Designing a minibinder against a Bacillota phosphoglucomutase

The target is phosphoglucomutase (alpha-D-glucose-1,6-bisphosphate-dependent) from Bacillota, possibly a single domain of the enzyme.

Target sequence: MLIAEMAAWYRKQGLTLADALEQLYQRYGYFAENQISIVLKGQEGAARIGRIMDAFRAGKPQSFGRFCVAETIDYLHGYQDIPASNVLRFSMTDGSWFALRPSGTEPKIKFYYYAVNSDPAVSAKAVRDMIQAVTEMIDAVK

Starting binder: SKEEEKRTKKQYKALVKKFKKSLKKLKKLDDDGDELMAFEFKLFNIKNHKPMNAGDKLIMLMLADIELQATIAKFAKEKAQ

Backbone model:
């Protein structure tokens, strides 16, 4: 296993894997990530998922609460290493982003959240604030 | 050194290949694709991190690989039950 070899290599340098990760965070910022599933019940759930995806894809919101959108990426025809899929990503001006993907097997939408900041508390709060703002928008889609 | 950099880049590329093979394995186990997509994003973000050199990318990918193998093992155990 390459991980055990890496841990041994860092121990020779006087470091642990935890130390190596902390050095990366200090160099590149502290990453905060979360995933949230929203389940939409019944036969109306699938239709509402469609309306939610339309609101995000066609509506092209330019902000989510305090977060300003810098770029919207639609993966429907693929994007770089990510194959074509029903995924929509909003990248914010502060470097944070979220993505949403409807399930093909259940009436749910999966959300992926990412933020980075030199202060880990700020990264964590950014993810929480983004989840709240996005959820408020979803609740408004009838 | 130049030799260490070359070895590190080779290790990184090999781990990317291993990670992609593991994603194919996860695809067969993850029925709704939620975890598969999470790891696809993780790989994409590591590969395309512009300031990060190959050595730093290797560390990040090794940590992601630990999570991926644990996830595969979890799904494989659930299917065996």
């Amino acid at each position: 296993m390459l991980i055990a070899e890496m841990a041994a290599w860092y121990r020779k340098q006087g470091l642990t894997l935890a130390d190596a990760l902390e050095q990366l965070y200090q160099r590149y910022g502290y990453f905060a990530e979360n995933q949230i599933s929203i389940v939409l019940k019944g036969q109306e759930g699938a239709a509402r998922i469609g309306r939610i995806m339309d609101a995000f894809r066609a509506g092209k919101p330019q902000s989510f609460g305090r977060f300003c959108v810098a770029e919207t990426i639609d993966y429907l025809h693929g994007y770089q290493d990510i194959p074509a899929s029903n995924v929509l990503r909003f990248s914010m001006t502060d470097g944070s982003w979220f993505a949403l993907r409807p399930s093909g097997t259940e009436p749910k939408i999966k959300f992926y959240y990412y933020a980075v900041n030199s202060d880990p508390a700020v990264s964590a709060k950014a993810v929480r604030d983004m989840i709240q703002a996005v959820t408020e928008m979803i609740d408004a889609v009838k | 050194s130049k030799e260490e950099e070359k070895r590190t880049k080779k290790q990184y590329k090999a781990l990317v290949k291993k990670f992609k093979k593991s994603l194919k394995k996860l695809k067969k186990l993850d029925d709704d694709g939620d975890e598969l997509m999470a790891f696809e994003f993780k790989l994409f973000n590591i590969k395309n991190h512009k300031p990060m050199n190959a050595g730093d990318k290797l560390i990040m990918l090794m940590l992601a690989d630990i999570e991926l193998q644990a996830t595969i093992a979890k799904f494989a155990k659930e299917k065996a039950q």

All structures and outcomes here are predicted by computation, and none has been checked by experiment.

1. What does p.Met60Arg do in the binder's third helix? The swap is predicted to be neutral. Met60 rests against target Leu24 and Phe31, whereas arginine keeps only Phe31. Elsewhere, binder Asn45 reaches target Tyr114 and binder His49 reaches Phe31, while binder Pro51 leaves target Tyr28. These gains and losses may cancel, and the starting design remains the running best.

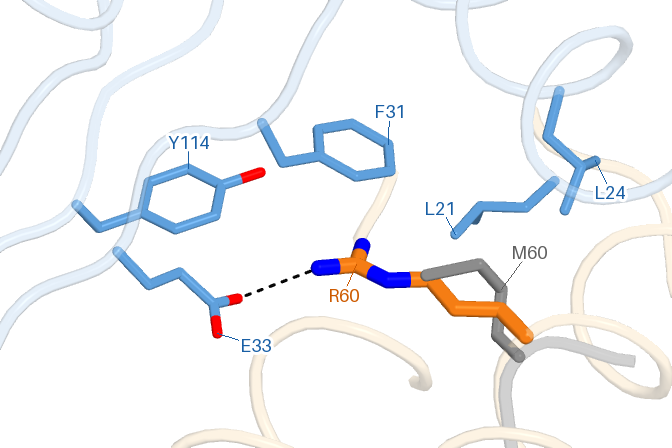
Binder swap p.Met60Arg near target Leu24 and Phe31, with the old side chain in gray, the new one in orange and target residues in blue. In every panel, a dashed line is a polar contact in that particular model; the text counts only contacts that most of the models share.

2. How does p.Asn45Ile fare in the second helix? It is predicted to be neutral. Like asparagine, isoleucine lies against target Trp97, and it also touches target Tyr114, while binder Met52 picks up target Phe31. A hydrophobic side chain fits beside these rings but brings no evident advantage, so Asn45 stays.

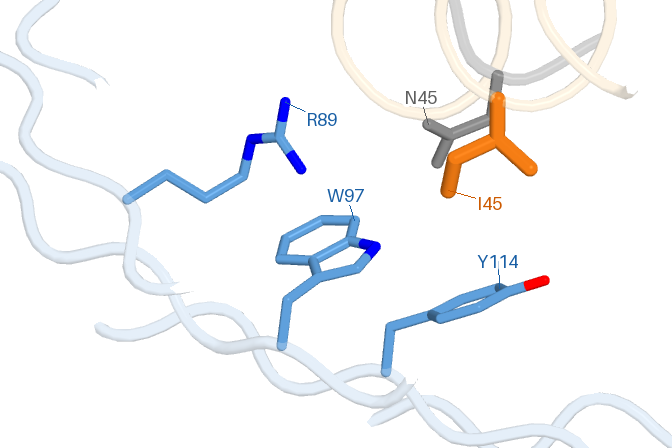
Binder swap p.Asn45Ile with target Arg89, Trp97 and Tyr114.

3. What follows from p.Met62Lys in the third helix? This swap is predicted to be beneficial. Methionine touches target Leu2 and Met6, and lysine touches only Met6, so added contact does not explain the gain. Possibly the position is partly exposed, letting lysine lay its carbon chain on Met6 and keep its charge in water. Lys62 enters the running best.

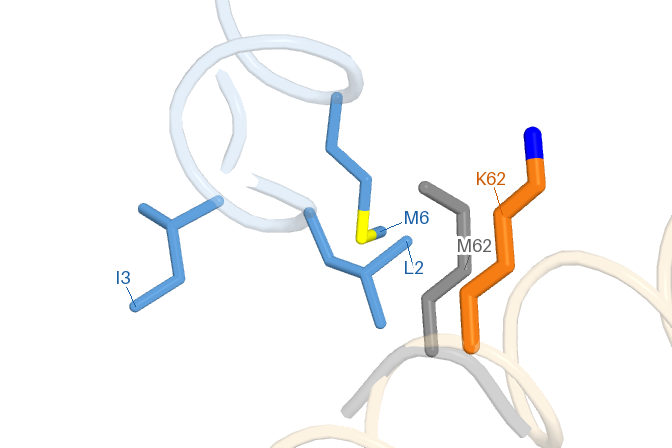
Binder swap p.Met62Lys with target Leu2, Ile3 and Met6.

4. What happens with p.Phe41Tyr + p.Leu63Ile, in the second and third helices? The pair is predicted to be strongly deleterious, and the binder can no longer be placed reliably. In the running best, Phe41 sits on the target's strands among Val87, Trp97, Ala99 and Tyr112, while Leu63 meets Met6 and Leu21 on the target's helices. A hydroxyl may be hard to bury in the first patch, and isoleucine's branching may fit the second poorly. The effects cannot be separated, and neither swap is kept.

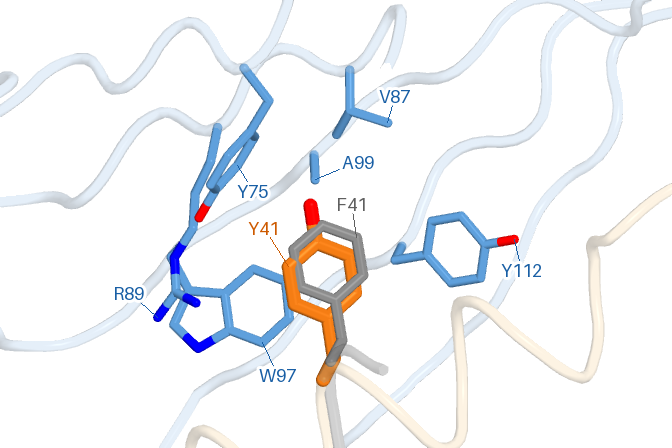
Binder swap p.Phe41Tyr with target Val87, Trp97, Ala99 and Tyr112.

5. What is the effect of p.Asp32Ser, in the loop before the second helix? The prediction is neutral. Serine gives up the salt bridge to target Lys108 but preserves the hydrogen bond from the binder's backbone to target Arg101. The charge seems dispensable, perhaps because binder Asp34 also pairs with Lys108. The running best retains Asp32.

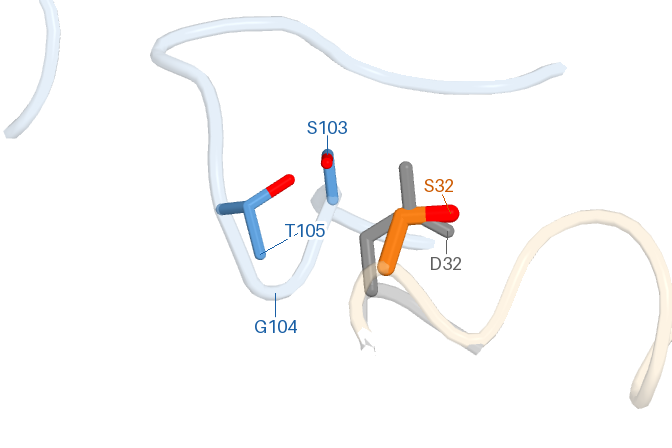
Binder swap p.Asp32Ser near target Ser103, Gly104 and Thr105, with the old binder laid onto the new pose.

6. How does the second helix take p.Asp34Trp + p.Phe41Val? Together they are predicted to be strongly deleterious, leaving no trustworthy model of the complex. Asp34 had formed salt bridges with target Arg101 and Lys108, which tryptophan cannot do. Valine is probably too short to cover Phe41's patch around target Trp97 and Tyr112. This step cannot apportion the damage, and both swaps are discarded.

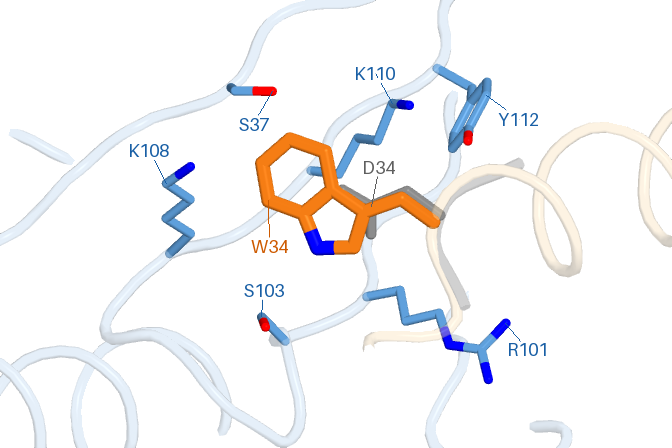
Binder swap p.Asp34Trp with target Arg101, Lys108, Lys110 and Tyr112.

7. What comes of p.Met37Gln + p.Asp56Glu, in the second and third helices? The combination is predicted to be beneficial. Gln37 lies against target Val87, Arg101 and Tyr112, as methionine did. Glu56 likewise preserves aspartate's salt bridge to target Arg27, hydrogen bond to Tyr28 and packing against Leu24 and Tyr28. The new contacts appear elsewhere, as hydrogen bonds from binder Asn45 to target Arg89 and from the backbone of binder Pro51 to Tyr28. A polar amide beside Arg101 or a longer acid may seat the binder better, though neither can be credited alone. Both are carried forward.

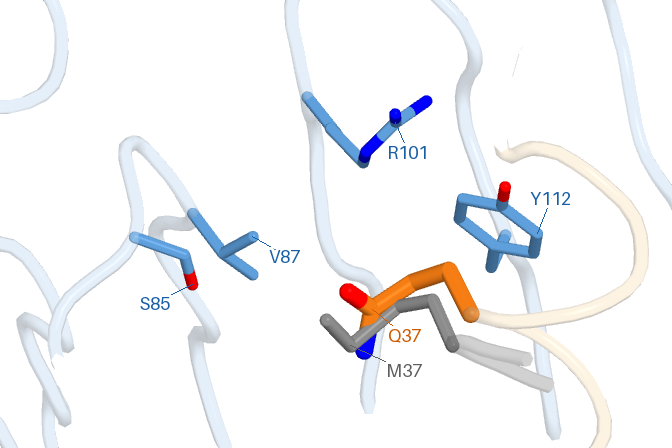
Binder swap p.Met37Gln with target Val87, Arg101 and Tyr112.

8. What does p.Ile59Val change in the third helix? The outcome is predicted to be neutral. Isoleucine contacts target Trp9, Tyr10 and Leu24, while the smaller valine contacts Leu17, Ala20, Leu21 and Leu24. Binder Asp34 also loses a salt bridge to target Lys110. The target's hydrophobic helical face seems to accept either branched side chain, and Ile59 stays.

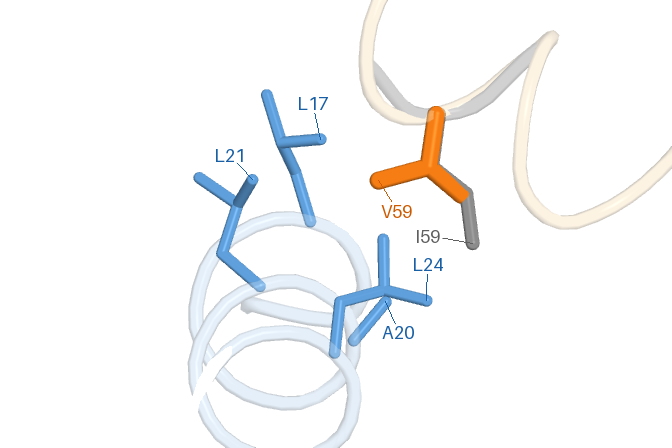
Binder swap p.Ile59Val with target Leu17, Ala20, Leu21 and Leu24, the old binder laid onto the new pose.

9. Where does p.Lys47Arg, late in the second helix, leave the design? This one is predicted to be neutral. Both residues form a salt bridge with Asp81 in a target loop, which suggests that either long, positive side chain can serve. The running best is unchanged.

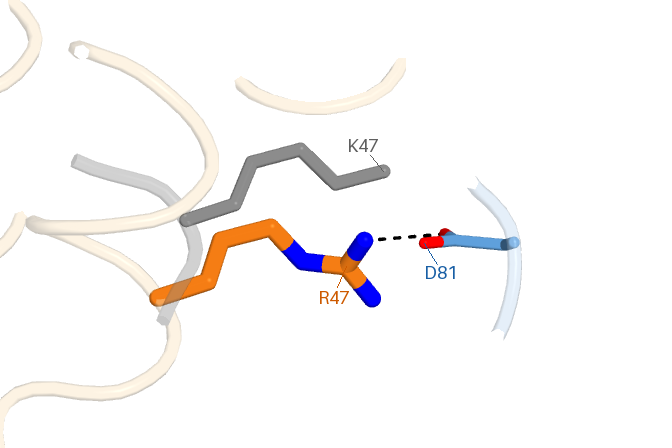
Binder swap p.Lys47Arg with target Asp81.

10. What about p.Pro51Lys, in the loop between the second and third helices? A beneficial effect is predicted. Lysine still leans on target Tyr28, but the backbone hydrogen bond that proline made to it disappears. The contacts therefore offer no clear reason for the gain, although releasing proline's rigid ring might let the loop settle more comfortably. Lys51 joins the running best.

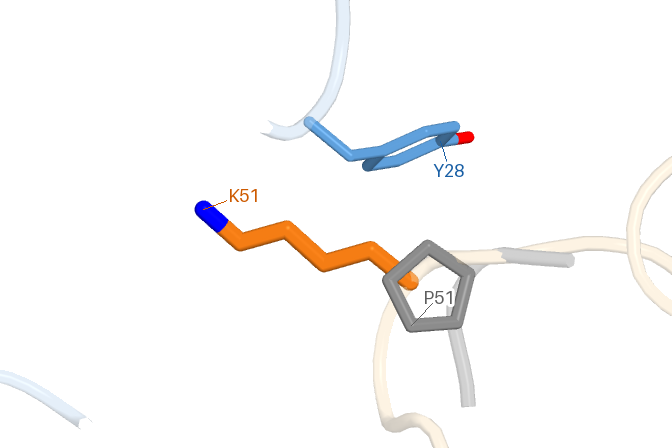
Binder swap p.Pro51Lys with target Tyr28.

11. How does p.Glu35Ala + p.Met52Asn turn out? The pair is predicted to be strongly deleterious, with no dependable placement of the binder. Glu35, in the binder's second helix, had only grazed target Gln35, while Met52, in the following loop, had rested on target Tyr28. Replacing that hydrophobic contact with a short polar group is a plausible cause, but a role for Glu35 cannot be excluded. Neither swap is adopted.

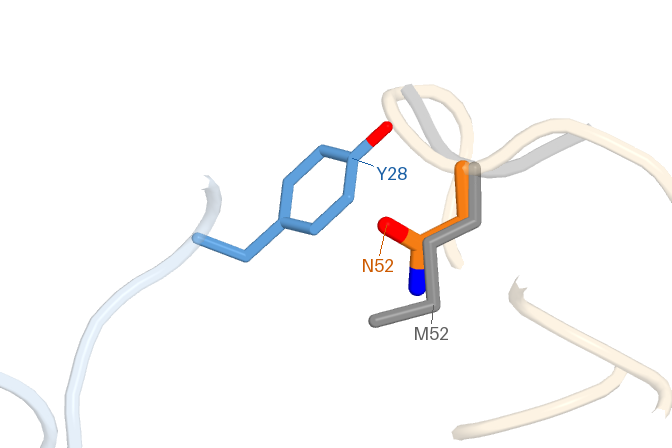
Binder swap p.Met52Asn with target Tyr28, the variant laid onto the earlier design's pose.

12. What results from p.Phe41Ala + p.Lys51Met, in the second helix and the loop after it? These swaps are predicted to be strongly deleterious, and the position of the binder becomes uncertain. Alanine removes the ring that lay among target Val87, Trp97, Ala99 and Tyr112, while methionine replaces the lysine beside target Tyr28. Every pair that alters Phe41 has now fared this badly, which casts suspicion on that position without isolating it. Phe41 and Lys51 remain.

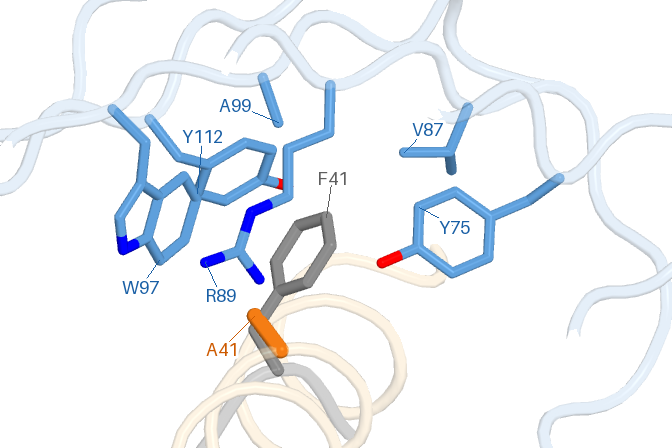
Binder swap p.Phe41Ala with target Val87, Trp97, Ala99 and Tyr112.

13. What do p.Lys42Arg + p.Asn45Asp do in the second helix? Jointly they are predicted to be beneficial. Lys42 had a salt bridge to target Glu33, whereas Arg42 has no lasting target contact. Asp45 turns asparagine's hydrogen bond with target Arg89 into a salt bridge, and adds a hydrogen bond to target Trp97 while still lying against it. Binder Phe41 also gains Arg89, and binder Phe44 gains target Ile73. An acid suits the positive arginine and the indole NH of tryptophan, which could explain why isoleucine offered nothing here in step 2. The swaps are not tried separately, however, and both enter the running best.

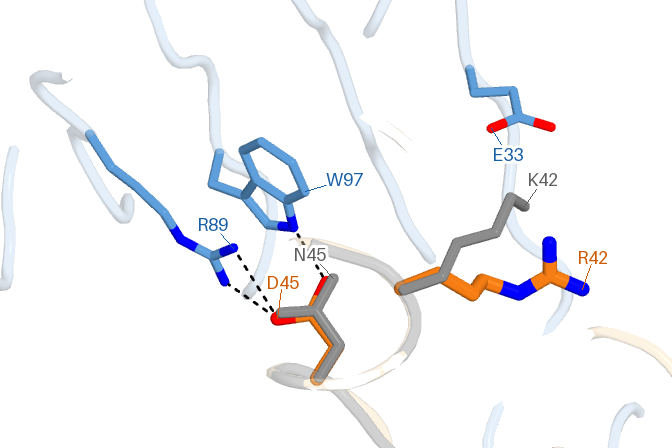
Binder swaps p.Lys42Arg + p.Asn45Asp with target Glu33, Arg89 and Trp97.

14. How does the design respond to p.Val16Ile + p.Asp65Tyr, in the first and third helices? The pair is predicted to be neutral. Neither position holds a persistent contact with the target before or after, so the added bulk apparently finds nothing to engage. The swaps are left behind.

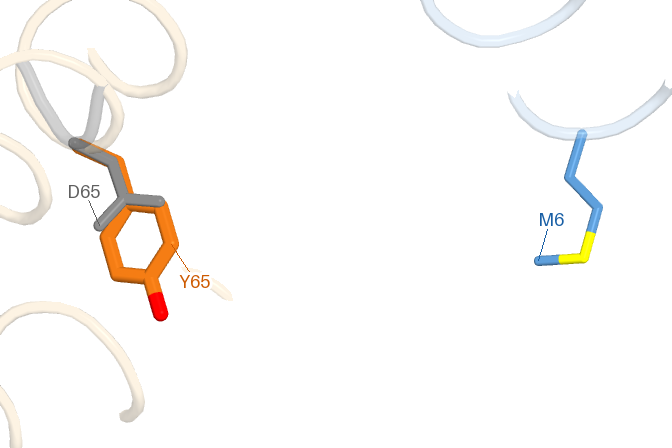
Binder swap p.Asp65Tyr with target Met6.

15. What does p.Phe44Met bring to the second helix? Its predicted effect is neutral. Phenylalanine touches target Ile73, Tyr79, Ile82 and Arg89. Methionine keeps the loop residues Tyr79 and Ile82, and binder Asn48 gains a hydrogen bond to target Gln80, which may offset the lost packing. A ring seems optional here, though the running best keeps Phe44.

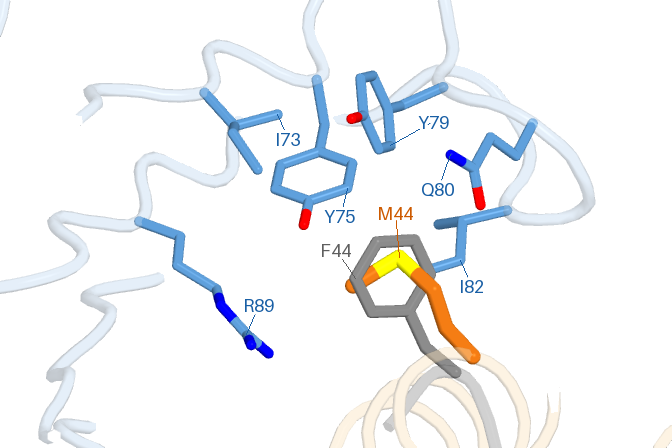
Binder swap p.Phe44Met with target Ile73, Tyr79, Gln80, Ile82 and Arg89.

16. What does p.Asp34Trp do on its own in the second helix? It is predicted to be deleterious. Aspartate forms salt bridges with target Arg101, Lys108 and Lys110. Tryptophan spreads over these residues and target Ser37, Ser103 and Ile109, adds a hydrogen bond to the Arg101 backbone and retains the binder's backbone bond to Tyr112, but it cannot pair with their charges. Binder Asp32 gains a hydrogen bond to Ser103, yet loses its Lys108 salt bridge and comes close to the like-charged target Glu106. Binder Gln37 gains a hydrogen bond to Arg101, while Phe41 and Phe44 lose target Val87 and Ile73, respectively. Broader contact apparently cannot replace matched charge, and Asp34 stays. The milder outcome than in step 6 suggests that p.Phe41Val contributed there, although the surrounding design has since changed.

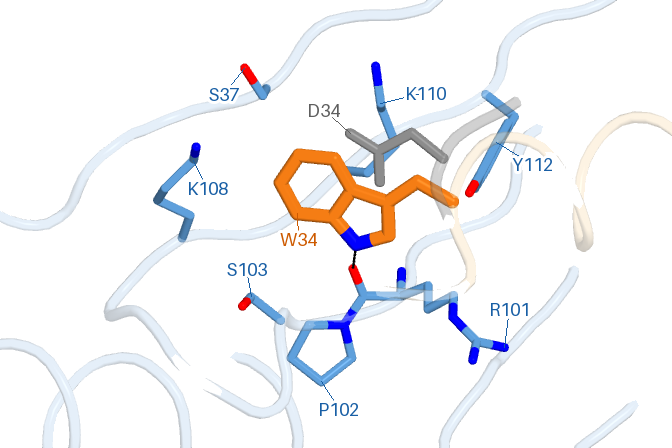
Binder swap p.Asp34Trp with target Ser37, Arg101, Ser103, Lys108, Lys110 and Tyr112.

The best design overall comes from step 13 and carries p.Met37Gln + p.Lys42Arg + p.Asn45Asp + p.Pro51Lys + p.Asp56Glu + p.Met62Lys. It is predicted to be far better than the starting binder, and its interface is modelled with confidence.

Final binder: SKEEEKRTKKQYKALVKKFKKSLKKLKKLDDDGDELQAFEFRLFDIKNHKKMNAGEKLIMLKLADIELQATIAKFAKEKAQ

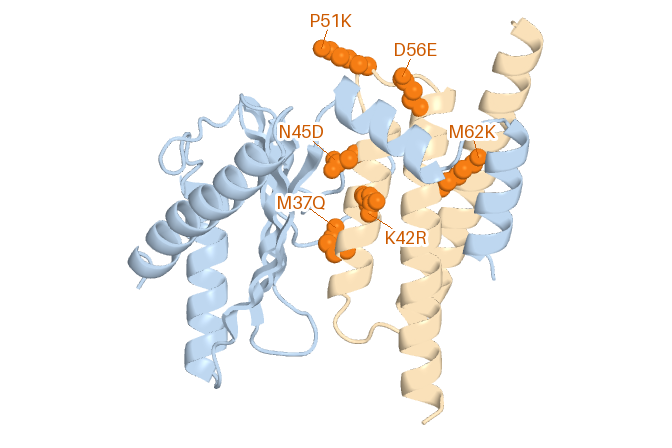
The whole final complex, with the target in pale blue, the binder in pale orange and the side chains that differ from the start as orange spheres.

On the target's strands, the predictions favor a hydrophobic ring flanked by acids. Binder Phe41 covers the patch around target Val87, Trp97, Ala99 and Tyr112, with binder Gln37 and Ala38 alongside. Binder Asp34 meets the positive cluster of target Arg101, Lys108 and Lys110, and binder Asp45 meets target Arg89 and Trp97. Toward the neighbouring target loop, binder position 44 accepts phenylalanine or methionine, and position 47 accepts lysine or arginine opposite target Asp81.

On the target's helices, the favored design sets binder Glu56 against Arg27 and Tyr28, with binder His49, Lys51 and Met52 also gathered around Tyr28. Hydrophobic binder residues Ile59, Met60, Leu63 and Ile66 cover target Ile3, Ala20, Leu21, Leu24 and Tyr25, with some latitude at positions 59 and 60. Beside target Met6, lysine is preferred to methionine at binder position 62.

The predictions argue against trading the binder's Asp34 for a bulky, uncharged ring. They also counsel caution in replacing Phe41, and more tentatively Met52, Leu63 or Glu35, though that evidence comes only from paired swaps. Enlarging side chains that do not reach the target shows no predicted benefit.